The surface covered by the starting nanobody ran along a helical stretch of a NIPSNAP protein from Gracilibacillus orientalis and into the loop beyond it, mixing hydrophobic side chains with positive charges.

Target sequence: MIYRRKMYNVDPSILDDFNEHFNKTLLPTQLKYGSRLVGRWMTKKDNGIMEIFAIWEYDNYENYEIIENKVKSDEEHVKRVQNWHKKNGWKRKTQRNIL

Starting nanobody: QVQLQESGGGLVQAGGSLRLSCAASGSISNILIMGWYRQAPGKQRELVAHSTDDGVTNYADSVKGRFTISRDNAKNTVYLQMNSLKPEDTAVYYCNAFKLNDDLQPDQYWGQGTQVTVSS

The predicted pose of the binder on its target:
Amino acid sequence: MIYRRKMYNVDPSILDDFNEHFNKTLLPTQLKYGSRLVGRWMTKKDNGIMEIFAIWEYDNYENYEIIENKVKSDEEHVKRVQNWHKKNGWKRKTQRNIL
Amino acid sequence: QVQLQESGGGLVQAGGSLRLSCAASGSISNILIMGWYRQAPGKQRELVAHSTDDGVTNYADSVKGRFTISRDNAKNTVYLQMNSLKPEDTAVYYCNAFKLNDDLQPDQYWGQGTQVTVSS
């Protein structure tokens, strides 16, 4: 068994949209190709940013690579992810000292 | 791995016009959004305008009707035509590009900025 940790910092203004994107797009596609969700958690950081953290389970590293390649090659999935980011991903709060 | 090269900034009288250009080079496939942000001294960087790869545009309220964004996907270049310039438009203007990487994660890229100064 191997485990992959995914971590996101999400502005509260798009939190509901991101959770909907996860439930309707990201999660179903991962499950379709054989990823297993151990859990998904959220915590509020001191600056008001929401930290979301997920753990995924795979049989081994080769199985993980096979699944990820299938996800990246799913053209409908890729299009939905692109469209979500064109609508929502640019609405991030401007950070001080963007370099 | 995207490089952005801005040009067209400068000093102009109020009511004048400038045209900014930004060319992207490097790993330029699948840039979803290109656009312009600006930052005046002591203020946060703010969106001015952007254009998606399929032609959807968005403008800050303060520039609507005065600024026009256009995008040449074949040249991976975005333009900002700025008309009826006001002293309040004085800022460093930054080009921005937004794409998804091979892992479907967002990447943003910034130019070094070009100064626009509008005198009374």
């Amino acid at each position: 068994m191997i485990y992959r940790r995914k971590m996101y910092n999400v502005d509260p203004s798009i939190l509901d949209d991101f959770n909907e994107h996860f439930n309707k797009t990201l999660l179903p596609t991962q499950l379709k190709y054989g990823s297993r969700l151990v859990g998904r958690w959220m915590t509020k950081k001191d600056n008001g940013i929401m930290e979301i953290f997920a753990i995924w389970e795979y049989d081994n590293y080769e199985n993980y690579e096979i699944i990820e390649n299938k996800v990246k090659s799913d053209e409908e999935h890729v299009k939905r992810v692109q469209n979500w980011h064109k609508k929502n991903g640019w609405k991030r709060k401007t950070q001080r000292n963007i370099l | 791995q995207v490089q952005l090269q801005e040009s067209g900034g400068g000093l102009v009288q109020a009511g004048g016009s400038l045209r900014l250009s930004c060319a992207a080079s490097g790993s330029i496939s699948n840039i979803l959004i290109m656009g312009w942000y600006r930052q005046a001294p002591g203020k946060q960087r703010e969106l001015v305008a952007h254009s998606t790869d399929d032609g959807v545009t968005n403008y800050a309220d303060s520039v609507k009707g005065r600024f026009t964004i256009s995008r040449d996907n074949a040249k991976n270049t975005v333009y900002l035509q700025m008309n009826s310039l006001k002293p309040e438009d004085t800022a460093v203007y930054y080009c921005n590009a937004f794409k998804l990487n091979d892992d479907l994660q967002p990447d943003q890229y910034w130019g070094q900025g070009t100064q626009v100064t509008v005198s009374s």

Every structure and outcome here came from computer prediction, and nothing was measured in a laboratory. Residues are numbered sequentially along each chain, not by an antibody scheme.

At the outset, the binder's CDR1 and CDR2 gathered around the target's Lys86 and Trp90, while CDR3 lay along the helix from Val78 to His85. Each variant was built on the best design so far, called the baseline, and compared with it.

The first variant combined H50V in CDR2 with F98M and Q108D in CDR3, and its predicted affinity was higher. Val50 lay against the target's Trp90 as histidine had, and Met98 kept the phenylalanine's contact with His85 but not with Gly89. Where Gln108 had only grazed the target's Arg92, Asp108 formed a salt bridge with Lys93. The pose shifted: the binder's Tyr37 gained a hydrogen bond to the Trp90 backbone and its Gln44 reached Thr94, while its Asp103 lost a salt bridge with Lys72. The new charge pair may have contributed, but no substitution was tested alone. All three entered the baseline.

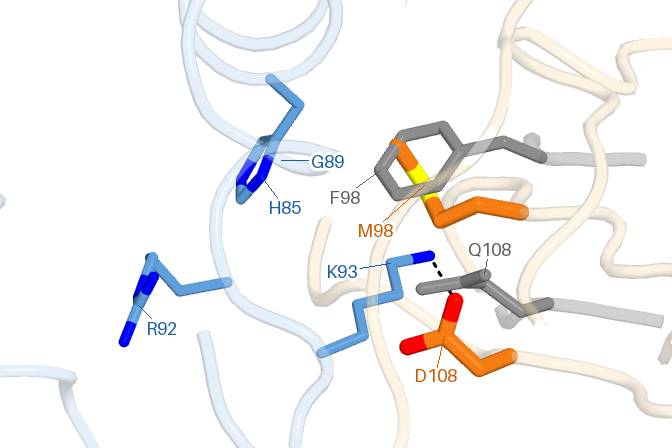
F98M and Q108D near the target's His85, Gly89, Arg92 and Lys93, with old side chains in gray, new ones in orange and target residues in blue. These views use one predicted model apiece and draw its polar contacts as dashes; a bond that most other predictions lack is treated as absent in the text.

L32F, in CDR1, ranked about level with the baseline. Leucine had rested on the target's Gln82 and Lys86, and the larger ring added His85. However, the binder's Leu100 lost its own contact with His85, so the gain may have been merely an exchange. Leucine stayed.

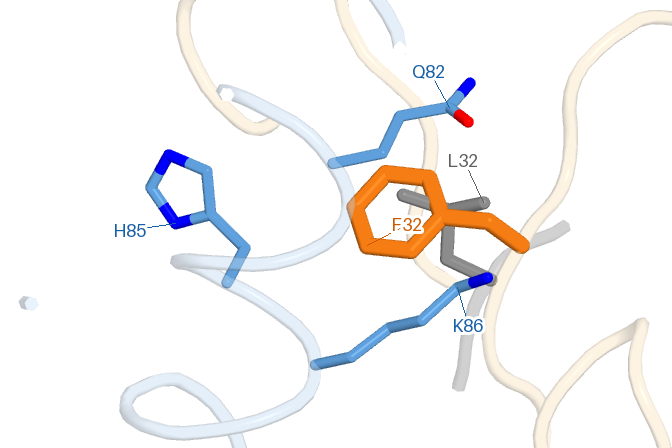
L32F beside the target's Gln82, His85 and Lys86.

Next door, I33D was expected to hurt. Isoleucine had nestled against the target's Lys86 and Trp90, whereas aspartate only brushed His85 and Lys86. A short, charged side chain was probably a poor match for an indole ring and the hydrocarbon stem of a lysine, and it was not kept.

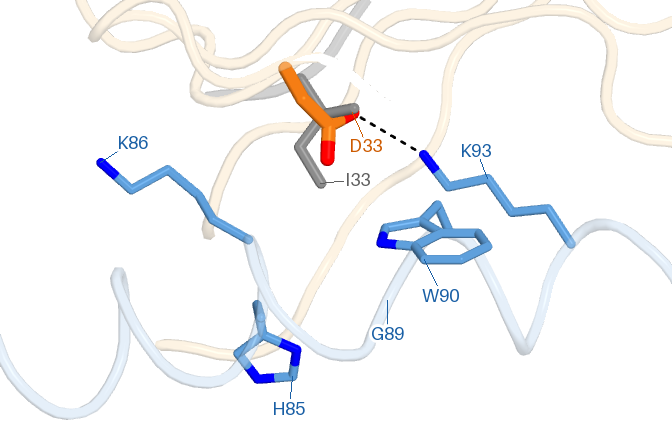
I33D with the target's His85, Lys86, Trp90 and Lys93.

With I33M in CDR1, D54F in CDR2 and L104S in CDR3, predicted affinity was far lower. In the baseline, Ile33 touched the target's Lys86 and Trp90, Asp54 formed a salt bridge with Lys86, and Leu104 covered Val78. The variant could not be placed reliably, so its contacts were unknown. Removing a charge partner and a hydrophobic contact together was a plausible cause, though the blame could not be divided.

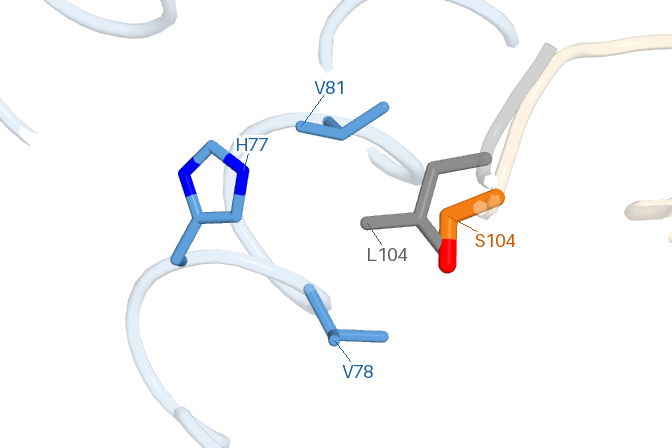
L104S near the target's His77, Val78 and Val81, with the variant laid onto the baseline's pose.

N96S, at the base of CDR3, underperformed in silico. Asparagine had made a hydrogen bond to the target's Lys93, while serine held no lasting contact. Serine can also form hydrogen bonds, but it was probably too short to reach the target's loop.

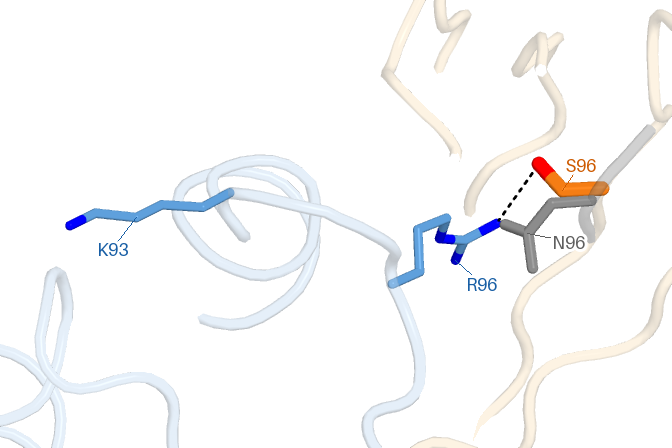
N96S near the target's Lys93 and Arg96.

Pairing the CDR2 reversion V50H with M98E in CDR3 had a negative predicted effect. His50 still met the target's Trp90, and Glu98 left the methionine's place on His85 to form salt bridges with Arg92 and Lys93. Meanwhile the binder's Ile33 and Asn58 lost Trp90, and its Tyr37 lost the hydrogen bond to that residue's backbone. The new charge pairs apparently did not make up for a looser hold on the tryptophan, though either substitution could have been responsible.

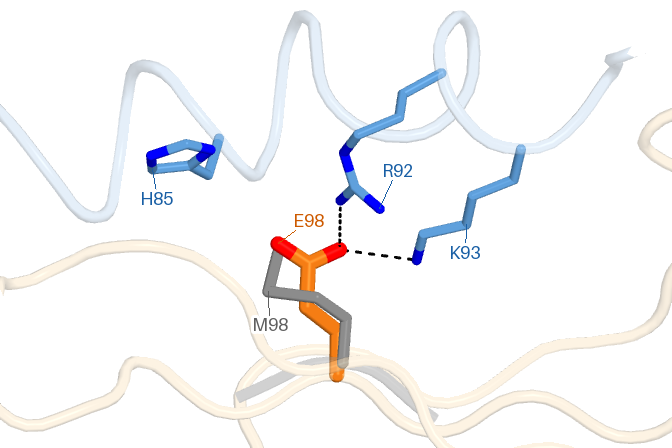
M98E with the target's His85, Arg92 and Lys93.

N96Y left predicted affinity essentially unchanged. In place of the asparagine's hydrogen bond to the target's Lys93, tyrosine leaned against that lysine and bonded to the Gly89 backbone. Taken with the serine result, this suggested that reaching the loop mattered more than the particular bond made there. Asn96 was retained.

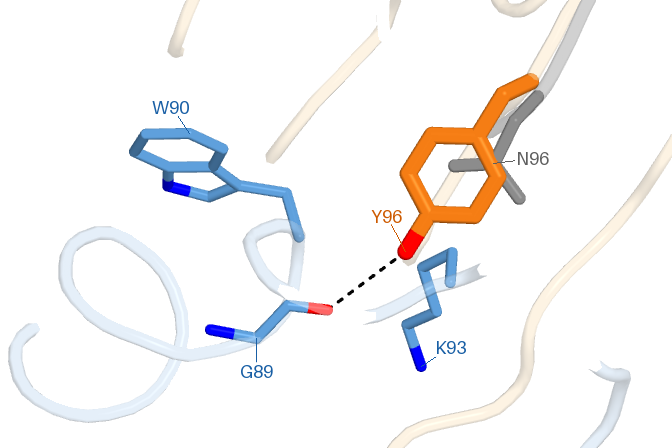
N96Y beside the target's Gly89, Trp90 and Lys93.

A variant carrying L32H in CDR1, D54Y in CDR2 and Q105L in CDR3 ranked far lower. Previously, Leu32 had touched the target's Gln82 and Lys86, Asp54 had paired with Lys86, and Gln105 had lain against Tyr8 and hydrogen bonded to it. No trustworthy arrangement emerged for the new complex. This was the second such result with an aromatic ring replacing Asp54, hinting that its charge mattered, but other substitutions were present both times.

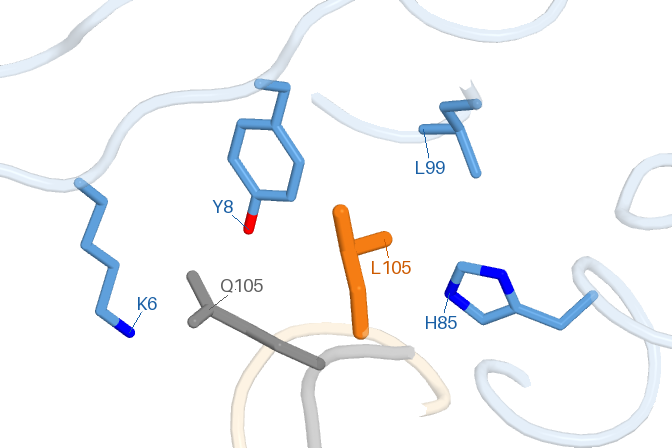
Q105L near the target's Lys6, Tyr8, His85 and Leu99, with the variant laid onto the baseline's pose.

For I33E in CDR1, the predicted effect was negative. Glutamate formed a salt bridge with the target's Lys93 but gave up the isoleucine's contacts with Lys86 and Trp90. The binder's Val50 and Tyr37 also lost their hold on Trp90. Both acids had now fallen short at position 33, suggesting that hydrophobic contact was worth more there than charge.

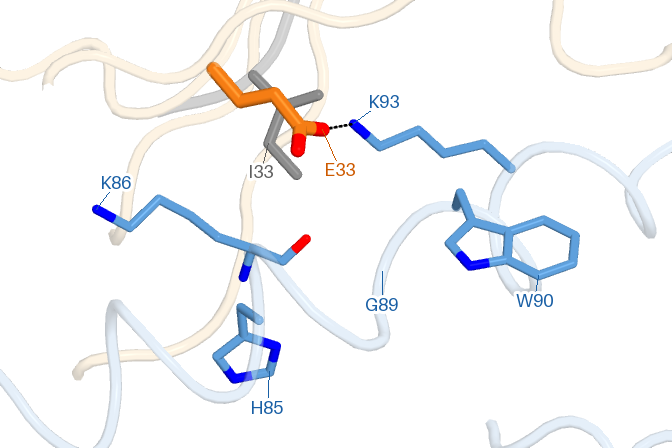
I33E with the target's His85, Lys86, Trp90 and Lys93.

D103E, in CDR3, outperformed the baseline in silico. Since the pose shift, Asp103 had been paired with Arg4 on a target strand, close to the like charge of Glu68. Glutamate kept both the salt bridge and that unfavorable neighbor, and added a hydrogen bond to the target's Tyr64, although the binder's Leu32 slipped off Lys86. The extra methylene probably let the carboxylate serve both arginine and tyrosine. Glu103 was carried forward.

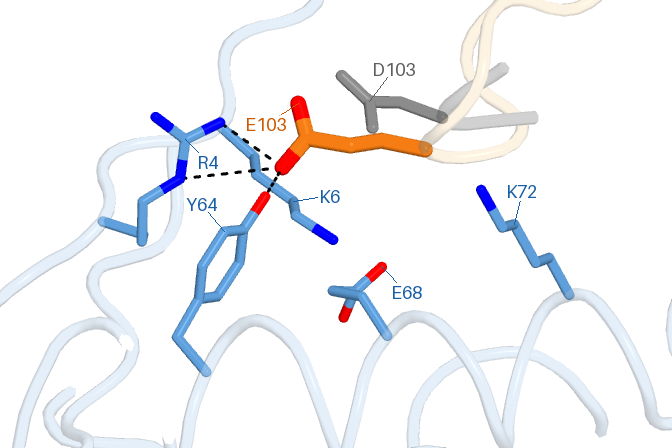
D103E among the target's Arg4, Lys6, Tyr64, Glu68 and Lys72.

Further along CDR3, P106E lowered predicted affinity. Proline had fitted against the target's Tyr8, His85 and Leu99. Glutamate stayed on His85, hydrogen bonded to it and formed a salt bridge with Lys93, but abandoned Tyr8 and Leu99. The hydrogen bonds from the binder's Asn96 to Lys93 and from its Glu103 to Tyr64 also disappeared. Proline likely supplied both a nonpolar surface and a backbone constraint that positioned its neighbors.

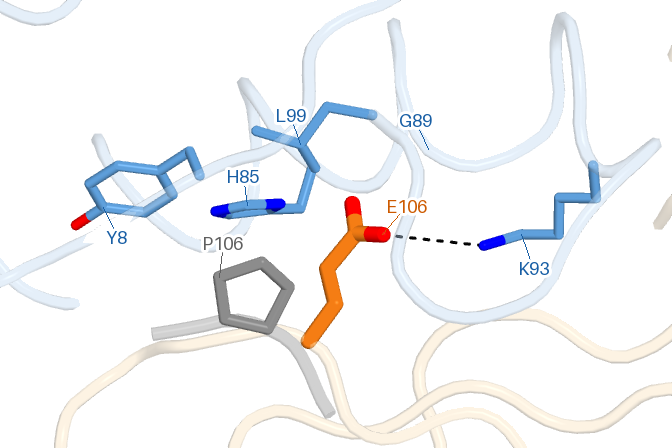
P106E with the target's Tyr8, His85, Lys93 and Leu99.

Together, I33L in CDR1, N58P in CDR2 and L100P in CDR3 underperformed by a wide margin in silico. Leu33 kept the target's Trp90 but lost Lys86, and Pro58 touched Trp90 as asparagine had. Leu100 had spanned Val81, Gln82 and His85 on the target's helix, whereas proline scarcely reached Gln82. The binder's Thr52 also lost Lys86, and its Glu103 lost the bond to Tyr64. Reduced helix coverage or backbone strain from the prolines could have explained the drop.

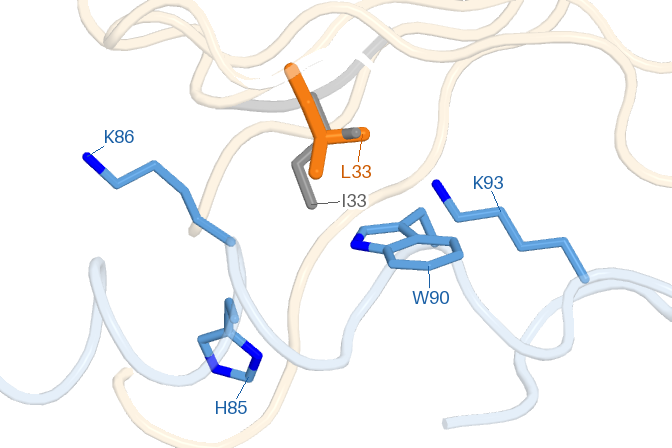
I33L near the target's His85, Lys86, Trp90 and Lys93.

L32F in CDR1, this time joined by T52H and N58Y in CDR2, had a neutral predicted effect. Phe32 extended the leucine's contact with the target's Gln82 to His85 and Lys86, while His52 and Tyr58 kept their predecessors' partners, Lys86 and Trp90 respectively. Gains elsewhere, including a salt bridge from the binder's Asp102 to Lys72, came with losses, including Ile33 leaving Trp90. The larger rings seemed to redistribute contact without improving it, and the baseline stood.

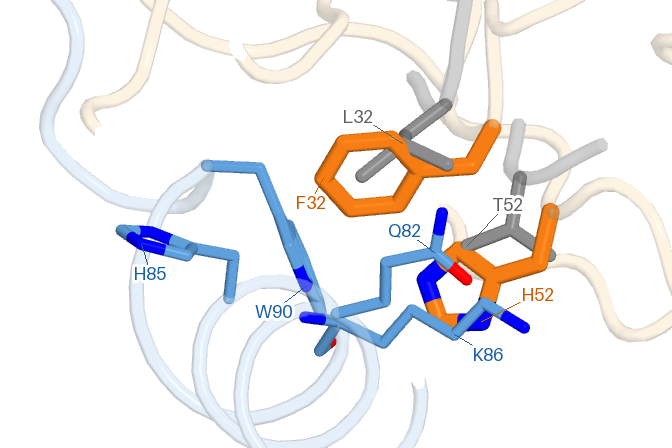
L32F and T52H with the target's Gln82, His85, Lys86 and Trp90.

The combination of M34I in CDR1 and D102H in CDR3 ranked higher. Neither methionine nor isoleucine at position 34 engaged the target consistently. Asp102 had skimmed the target's Lys72, and histidine came only marginally into contact with Tyr64, Glu68 and Lys72. Elsewhere, the binder's Leu32 regained Lys86 and its Glu103 settled against Lys6. These contacts did not clearly explain the gain, though removing an acid near Glu68 or subtly reshaping CDR1 might have contributed. Both substitutions joined the baseline.

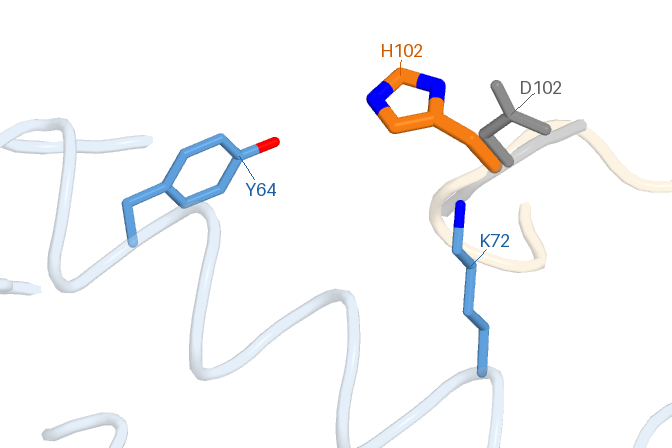
D102H near the target's Tyr64 and Lys72.

V50I in CDR2 with P106R in CDR3 was expected to hurt badly. Ile50 remained against the target's Trp90. Arg106 kept Leu99 and bonded to the Gly89 backbone, but lost the proline's contacts with Tyr8 and His85 and brought a positive charge close to the target's Arg92. The binder's Tyr37 and Asn96 lost their hydrogen bonds to the loop as well. Given the result with P106E, replacing proline was the likelier cause, although V50I could not be excluded.

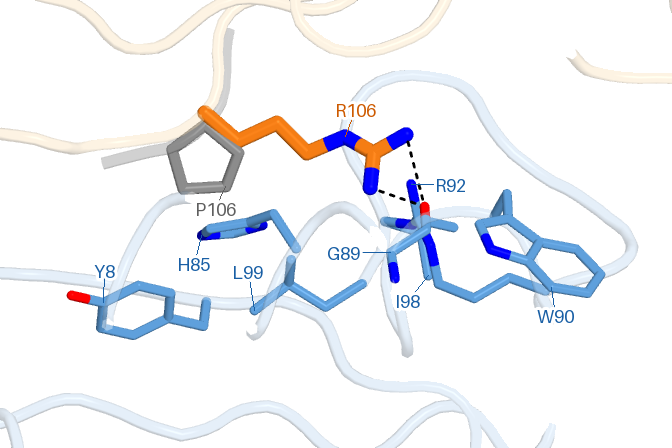
P106R among the target's Tyr8, His85, Gly89, Arg92 and Leu99.

With Q105Y alone, in CDR3, predicted affinity was much lower. In this baseline, glutamine hydrogen bonded to the target's Arg4 and lay across Lys6 and Tyr8. Tyrosine kept Tyr8 and bonded to the Met7 backbone, but lost Arg4 and Lys6. A slim, flexible amide probably suited this strand better than a bulky ring.

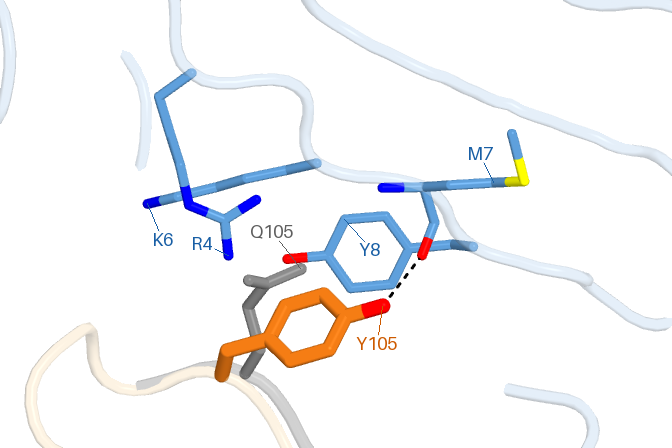
Q105Y beside the target's Arg4, Lys6, Met7 and Tyr8.

The best design overall carried M34I, H50V, F98M, D102H, D103E and Q108D. It ranked far higher than the starting nanobody, and its interface was predicted with confidence.

Final nanobody: QVQLQESGGGLVQAGGSLRLSCAASGSISNILIIGWYRQAPGKQRELVAVSTDDGVTNYADSVKGRFTISRDNAKNTVYLQMNSLKPEDTAVYYCNAMKLNHELQPDDYWGQGTQVTVSS

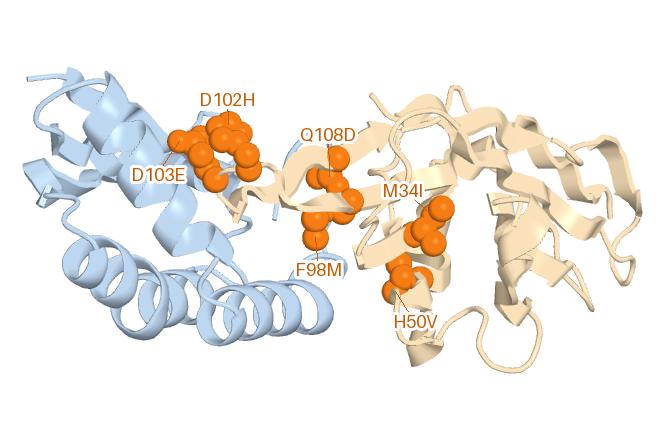
The whole final complex, with the target in pale blue, the binder in pale orange and side chains that differ from the start as orange spheres.

The predictions favored a binder that held the target's loop, helix and strand together. At the loop, the target's Trp90 was surrounded by the binder's Ile33, Leu47, Val50 and Asn58, with Tyr37 bonding to its backbone. The target's Lys93 was met by an acid at position 108 and by a side chain at 96 long enough to reach it, either asparagine or tyrosine. On the helix, nonpolar residues at binder positions 32, 98, 100 and 104 covered Val78, Val81, Gln82 and His85, while the binder's Asp53 and Asp54 paired with Lys86, although most of these were never varied alone. At the strand, the predictions preferred glutamate at 103 to link the target's Arg4 and neighboring helical Tyr64, glutamine at 105, and proline at 106 against Tyr8.

They disfavored acids at binder position 33, serine at 96, tyrosine at 105 and charged replacements for Pro106. Less certainly, they argued against aromatic rings in place of Asp54 and against prolines at 58 and 100. Despite the target's many positive charges, new salt bridges were not expected to help when they came at the cost of the packing around its Trp90 or Tyr8.